The target is a putative quinol monooxygenase from Pseudonocardia sp.

Target sequence: MFDSPTPPTLLAKLTALPGKDNEVAALLAELAQEVRAEPGNVVFTVHRLRDDQNVFLVYEVYEDEHAFRAHMSTTHGLTFNERIETLVEGGASQLTWLTSNDT

Starting minibinder: SEEDEIELRSIYYMLKIIRNMIEQGNMNPRRARDMLEDLREELEEMEERGGHSERIRMMIEHDLEMIEELMEMLEEVEEERRRRREEQ

Co-folded model of the target and the binder:
């Protein structure tokens, strides 16, 4: 589906709505523990912008496209995506697909 | 089935992510179209298998309608980019 020459690598951006940043932070902390336990997840690290606490950036790496699709179908992933619908701008994360520059 | 419902929910949230990225101009239109076509094929295969509950049929229809809306949005984005190049 999302054909890529390297393991799927992405930045996920979530911008919390006003007053929702702590709730988003808590949900991401729970999600990170579950995602890191997925067999196909290689990296899942959550960050906030220093100068804008509403903005979260998640760096993610998966073994292959199947692993990424499996991630999207996990109970913890589905629950997270449902909960953030009312907590973040656009009701969803924004993904930026990456290719390594360190080859 | 429960497996079908999980698959449909995963497709739905992927479509919401794609919509958000299109609206922000953060997605290559050709890549977005390829992703949407792949998801449409998955949904059409599910539909052809038949034997679905009314809930599952409604979920399939909803996701397919969302895909059509996103395809139209992509056409608008591509036209706007062409118009701007012509203005410059």
């Amino acid at each position: 589906m999302f054909d890529s020459p390297t393991p799927p690598t992405l930045l996920a951006k979530l911008t919390a709505l006003p007053g929702k940043d702590n709730e988003v932070a808590a949900l991401l902390a729970e999600l990170a523990q579950e995602v890191r336990a997925e067999p196909g997840n290689v990296v899942f690290t959550v960050h906030r912008l220093r100068d804008d606490q509403n903005v979260f950036l998640v760096y993610e790496v998966y073994e292959d496209e199947h692993a990424f699709r499996a991630h999207m179908s996990t109970t913890h992933g589905l629950t997270f995506n449902e909960r953030i619908e009312t907590l973040v701008e656009g009701g969803a994360s924004q993904l930026t697909w990456l290719t390594s520059n360190d080859t | 089935s429960e497996e079908d419902e999980i698959e449909l929910r995963s497709i739905y949230y992927m479509l919401k992510i794609i919509r958000n990225m299109i609206e922000q101009g953060n997605m290559n239109p050709r890549r977005a179209r390829d992703m949407l076509e792949d998801l449409r094929e998955e949904l059409e295969e599910m539909e052809e298998r038949g034997g679905h509950s009314e809930r599952i049929r409604m979920m399939i229809e909803h996701d397919l309608e969302m895909i059509e809306e996103l395809m139209e949005m992509l056409e608008e984005v591509e036209e706007e980019r062409r118009r701007r190049r012509e203005e410059q």

Every structure and binding effect described here was computed, and none was measured.

Following Y13R, the target was predicted to be bound less well than by the starting design, the current lead. On the binder's first helix, Tyr13 had rested against the target's Leu78, Asn81, Glu82 and Glu85, and the mutant could not be placed reliably. Arginine might seem suited to those glutamates, but the broad aromatic ring probably offered more than a positive charge could.

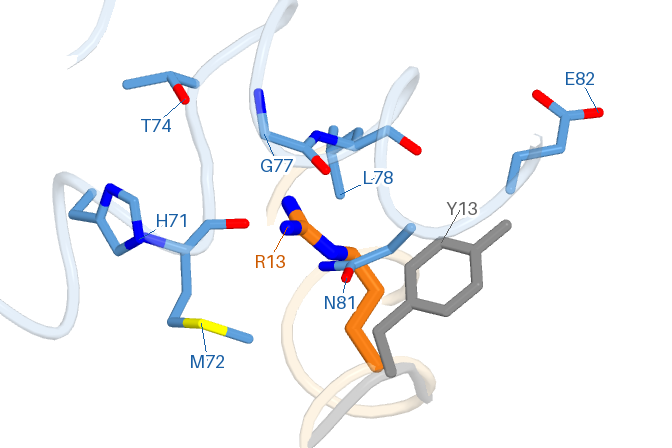
Y13R overlaid on the earlier pose near the target's Leu78, Asn81 and Glu82, with the old side chain gray, the new one orange and target residues blue. Only one of the repeated predictions is pictured each time, with dashes for its possible hydrogen bonds; the discussion ignores those that don't recur across predictions.

Relative to the current lead, Q24L with R31H weakened the modelled association. The binder's loop residue Gln24 had lain against the target's Gln94, while Arg31, on the second helix, had no consistent partner. The mutant's position was uncertain, and neither edit could be singled out.

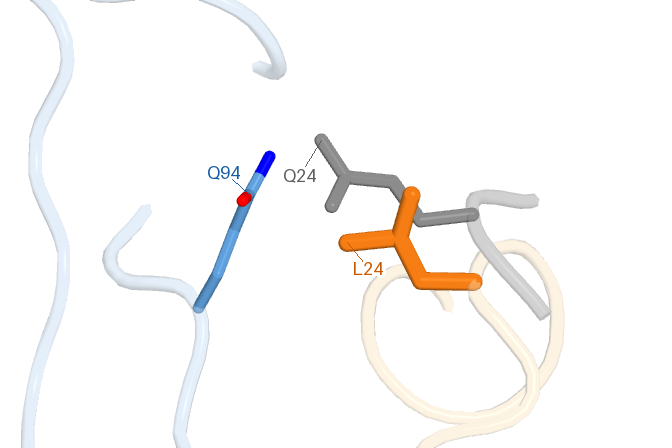
Q24L beside the target's Gln94.

Next came R31F with E42R, a mutant expected to bind more weakly than the current lead. On the second helix, Glu42 had formed a salt bridge with the target's Arg69. Reversing its charge could have brought repulsion, though there was no dependable pose to check and the new phenylalanine may also have mattered.

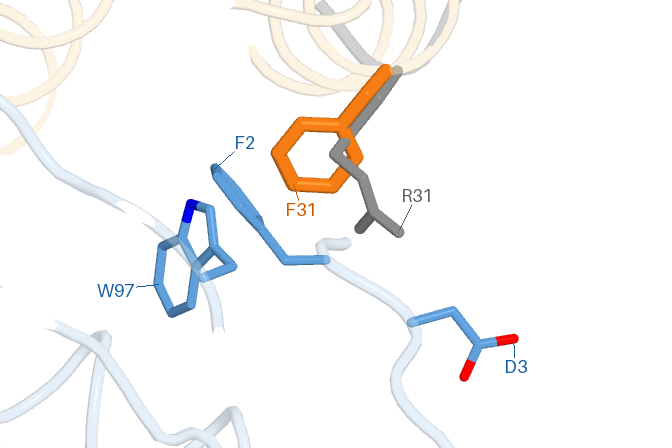
R31F overlaid on the earlier pose near the target's Phe2, Asp3 and Trp97.

Once I17A was made, the predicted interaction was undermined. The first helix's Ile17 had packed against Leu95 on a target strand, and the mutant had no clear binding mode. Alanine's methyl group was probably too short to fill that space.

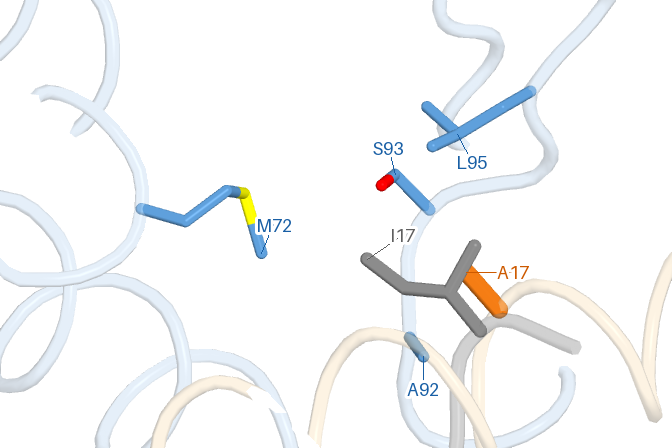
I17A among the target's Met72, Ala92, Ser93 and Leu95.

With E41R, the target was predicted to be bound about as well as by the current lead, which was kept. Neither side chain at this second-helix position had a steady partner, which likely made the charge reversal harmless. The binder's Asp38 lost touch with the target's Met1 at no evident cost.

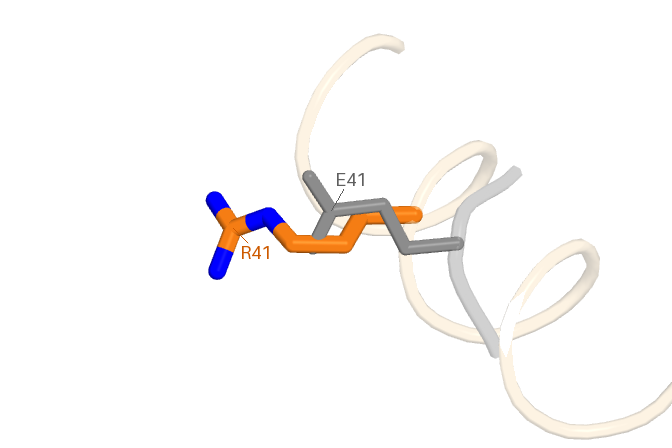
E41R, with no target residue near enough to draw.

L39T weakened the computed association relative to the current lead. Leu39, on the second helix, had only grazed the target's Arg69, and the mutant's pose was unresolved. So faint a contact hardly explains the loss. Perhaps leucine supported the binder's own fold better than threonine, which is polar and less comfortable in helices.

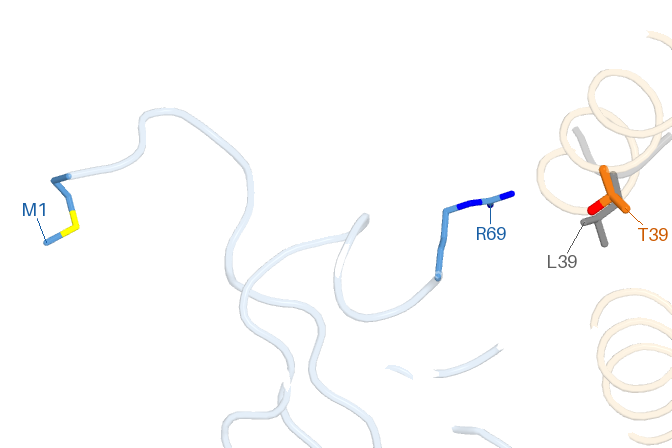
L39T near the target's Met1 and Arg69.

The E42T mutant was expected to bind about as strongly as the current lead and was not adopted. The salt bridge to the target's Arg69 dwindled to a brush from threonine, and the binder's Asp38 again left the target's Met1. That bridge was apparently dispensable, as exposed charge pairs often are when water can satisfy both partners.

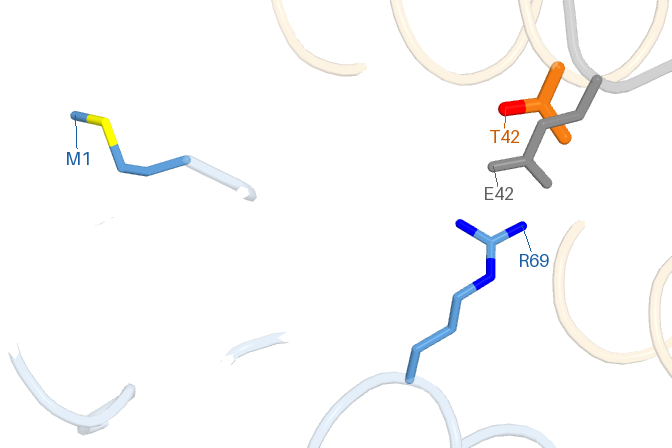
E42T near the target's Met1 and Arg69.

Once I17N and M21E were made, the predicted interaction was greatly strengthened, and this mutant became the current lead. Asn17 still packed against the target's Leu95, as isoleucine had. Further along the first helix, Met21 had leaned on the target's Gln94 and Leu95, whereas Glu21 touched Leu95 and hydrogen-bonded to its backbone.

Elsewhere, the binder's Lys16 gained a hydrogen bond to the backbone of the target's Gly91, and the binder's Asn26 gained one to Thr96. Its Met14 traded the target's Phe68 for Arg69. Polar side chains plausibly suited the accessible backbone along this strand, although the credit could not be divided between the edits.

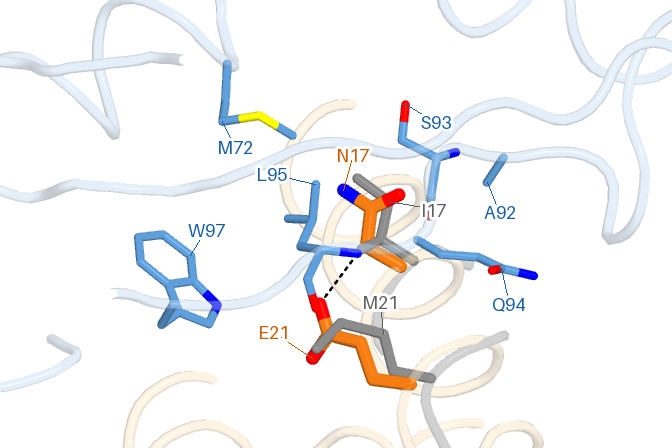
I17N and M21E beside the target's Ser93, Gln94, Leu95 and Trp97.

Following E7P and N17V, the target was predicted to be bound far worse than by the current lead. Glu7 had only skimmed the target's Arg69, Asn17 had rested on Leu95, and no trustworthy pose remained. Proline may have distorted the first helix, or valine may have missed asparagine's polar group.

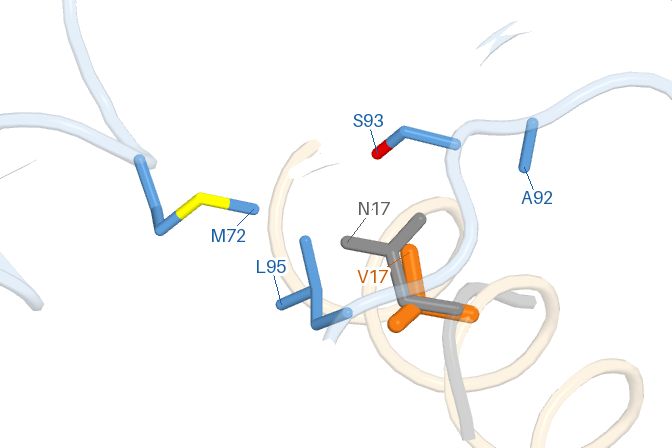
N17V among the target's Met72, Ala92, Ser93 and Leu95.

Together, N26H and D38M left the modelled association essentially unchanged, so the current lead stayed. The binder's loop lost its hydrogen bond to the target's Thr96. Asp38 had touched the target's Met1, while Met38 just reached Arg69. A salt bridge appeared between the binder's Arg9 and the target's Glu82, so either the lost contacts mattered little or the changes offset each other.

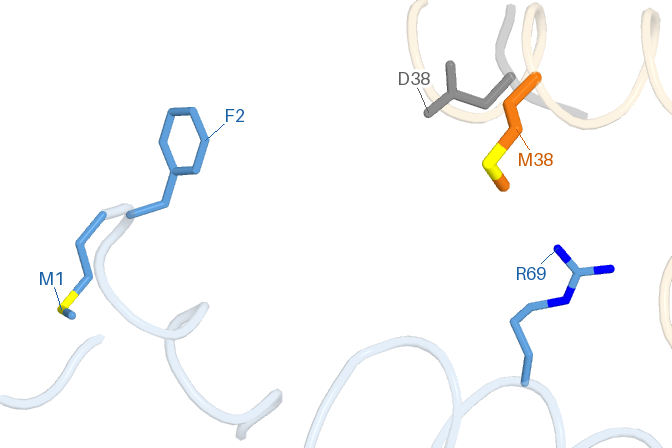
D38M near the target's Met1, Phe2 and Arg69.

A mutant combining R9Q, M14F and E42R was expected to bind far more weakly than the current lead. Arg9 had lain against the target's Leu78, Met14 against Arg69 and Met72, and Glu42 had paired with Arg69. No convincing complex emerged. A rigid ring replacing flexible methionine might have crowded the interface, and both charge changes could have hurt as well.

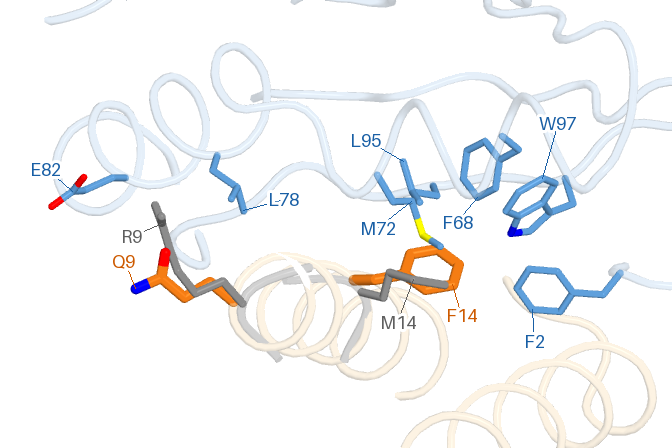
M14F and R9Q with the target's Phe68, Met72, Leu78 and Glu82.

With Q24R, R31E and E42D in place, the predicted interaction was severely undermined. Gln24 had contacted the target's Gln94, Arg31 had been just within reach of Asp3, and Glu42 had bridged to Arg69. The mutant's placement was unreliable. Since threonine had been tolerated at position 42, a shortened acid there seemed an insufficient explanation. A new positive charge by the strand, or a negative one near the target's Asp3, may have contributed.

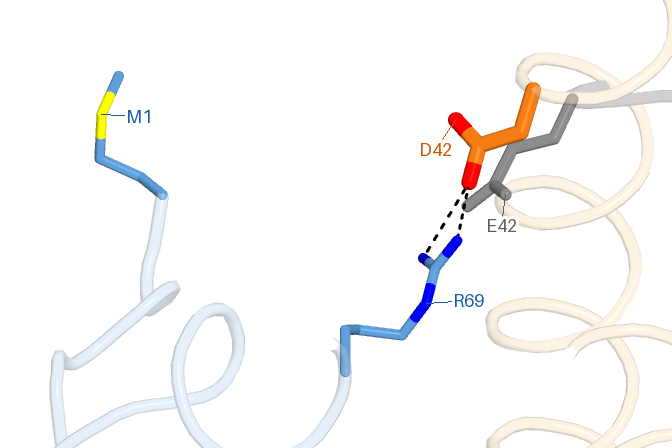
E42D near the target's Met1 and Arg69.

After N20L, the target was predicted to be bound better than by the current lead, and the edit was carried forward. Late in the first helix, Asn20 had hydrogen-bonded to the backbone of the target's Gly90, Ala92 and Ser93 and packed against Gly90 and Gln94. Leucine gave these up and settled against Ala92.

Meanwhile, the binder's Asn17 picked up a hydrogen bond to the Ser93 backbone, its Arg9 paired with the target's Glu82, and its Asp38 left Met1. The gain may have come from covering the target's loop with a nonpolar, helix-friendly residue while a neighbour took over some of the hydrogen bonding.

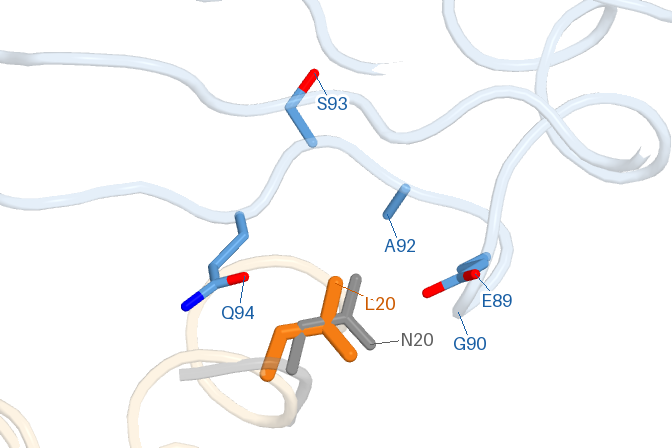
N20L beside the target's Gly90, Ala92, Ser93 and Gln94.

R31H with R81M made no real difference to the computed association, and the current lead was retained. Arg31 had lightly touched the target's Trp97, whereas histidine found no lasting partner. Position 81, on the binder's third helix, had none before or after. The binder's Glu21 also lost a hydrogen bond it had been making to Trp97, suggesting that little depended on this edge.

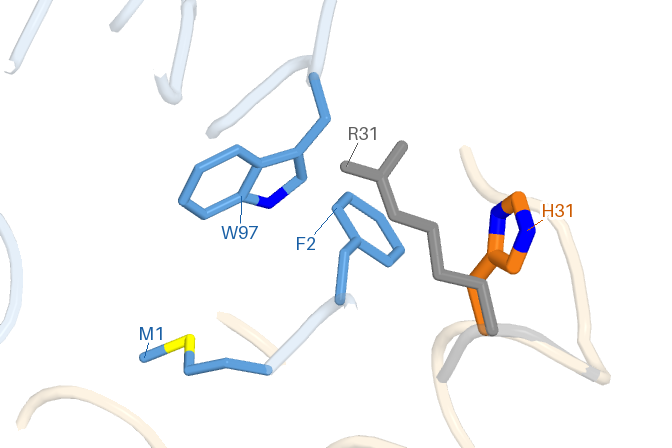
R31H near the target's Met1, Phe2 and Trp97.

The mutant carrying Q24L, G25P and R85G was expected to bind more strongly than the current lead, and replaced it. Gln24 had touched and hydrogen-bonded to the target's Gln94, while Leu24 packed across both Gln94 and Thr96. The binder's Leu20 added contact with the target's Gly90 and a hydrogen bond from its own backbone to Gln94, although Glu21 let go of the target's Leu95 and Trp97.

Neither the binder's loop position 25 nor its third-helix position 85 had steady target contacts before or after. Proline may have stiffened the loop and positioned the leucine. Q24L had earlier been part of a losing pair, so its value may depend on its surroundings.

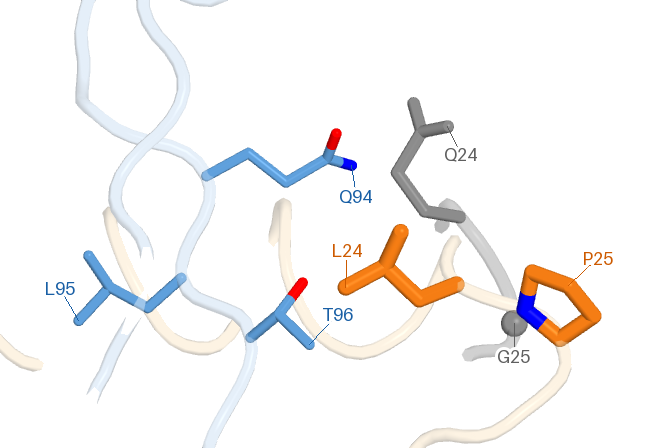
Q24L and G25P beside the target's Gln94, Leu95 and Thr96.

Once R9Q, E23L and L24I were made, the predicted interaction was weaker than with the current lead. Gln9 could not keep arginine's salt bridge to the target's Glu82 and scarcely reached Leu78, and the binder's Tyr13 lost contact with the target's Glu85. Position 23 only brushed the target's Gln94 with either side chain, and Ile24 kept leucine's partners. That made R9Q the likeliest cause, though it was not tested alone.

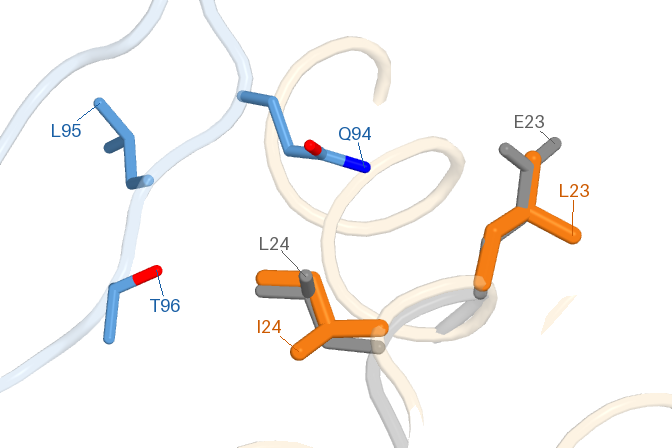
L24I and E23L beside the target's Gln94, Leu95 and Thr96.

The best design overall carried I17N, N20L, M21E, Q24L, G25P and R85G. It had a confidently modelled interface and was predicted to bind far better than the starting design.

Final minibinder: SEEDEIELRSIYYMLKNIRLEIELPNMNPRRARDMLEDLREELEEMEERGGHSERIRMMIEHDLEMIEELMEMLEEVEEERRRRGEEQ

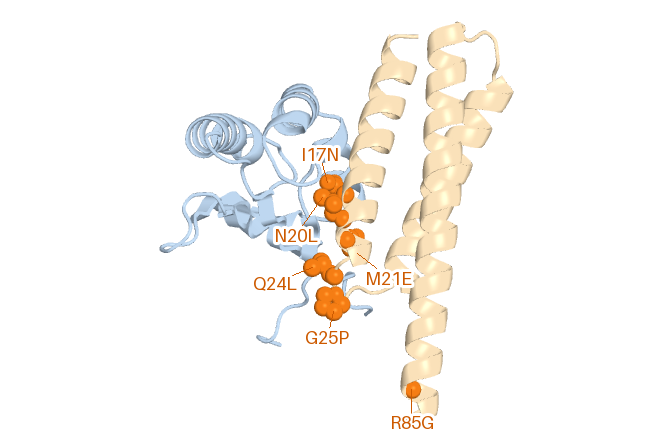
The final complex, with the target pale blue, the binder pale orange and side chains that differ from the start as orange spheres.

The predictions favor a binder whose first helix spans the target's helical surface and its neighbouring loop and strand. On the helical side, they favor tyrosine at binder position 13 and a long, positive side chain at 9, reaching the target's Leu78 and Glu82. The binder's Ile6, Ser10 and Met14 covered the patch around the target's Met72 and Ser73, while its Lys16 paired with the target's Glu85, though none of these was varied alone.

Along the target's Gly90 to Thr96, the predictions favor a mix of polar and nonpolar residues: asparagine at binder position 17 to reach the backbone, leucine at 20 to cover the loop, and leucine at 24, alongside Pro25, to lie on the strand. Glu21 arrived with the large gain but ended with no steady contact. Binder positions 26, 31, 38, 41, 42 and 81 each tolerated a substitution.

The clearest edits to avoid are arginine at 13, alanine at 17 and threonine at 39. Proline at 7, glutamine at 9, phenylalanine at 14 and arginine at 42 also deserve caution, though each was seen only in combinations predicted to weaken binding.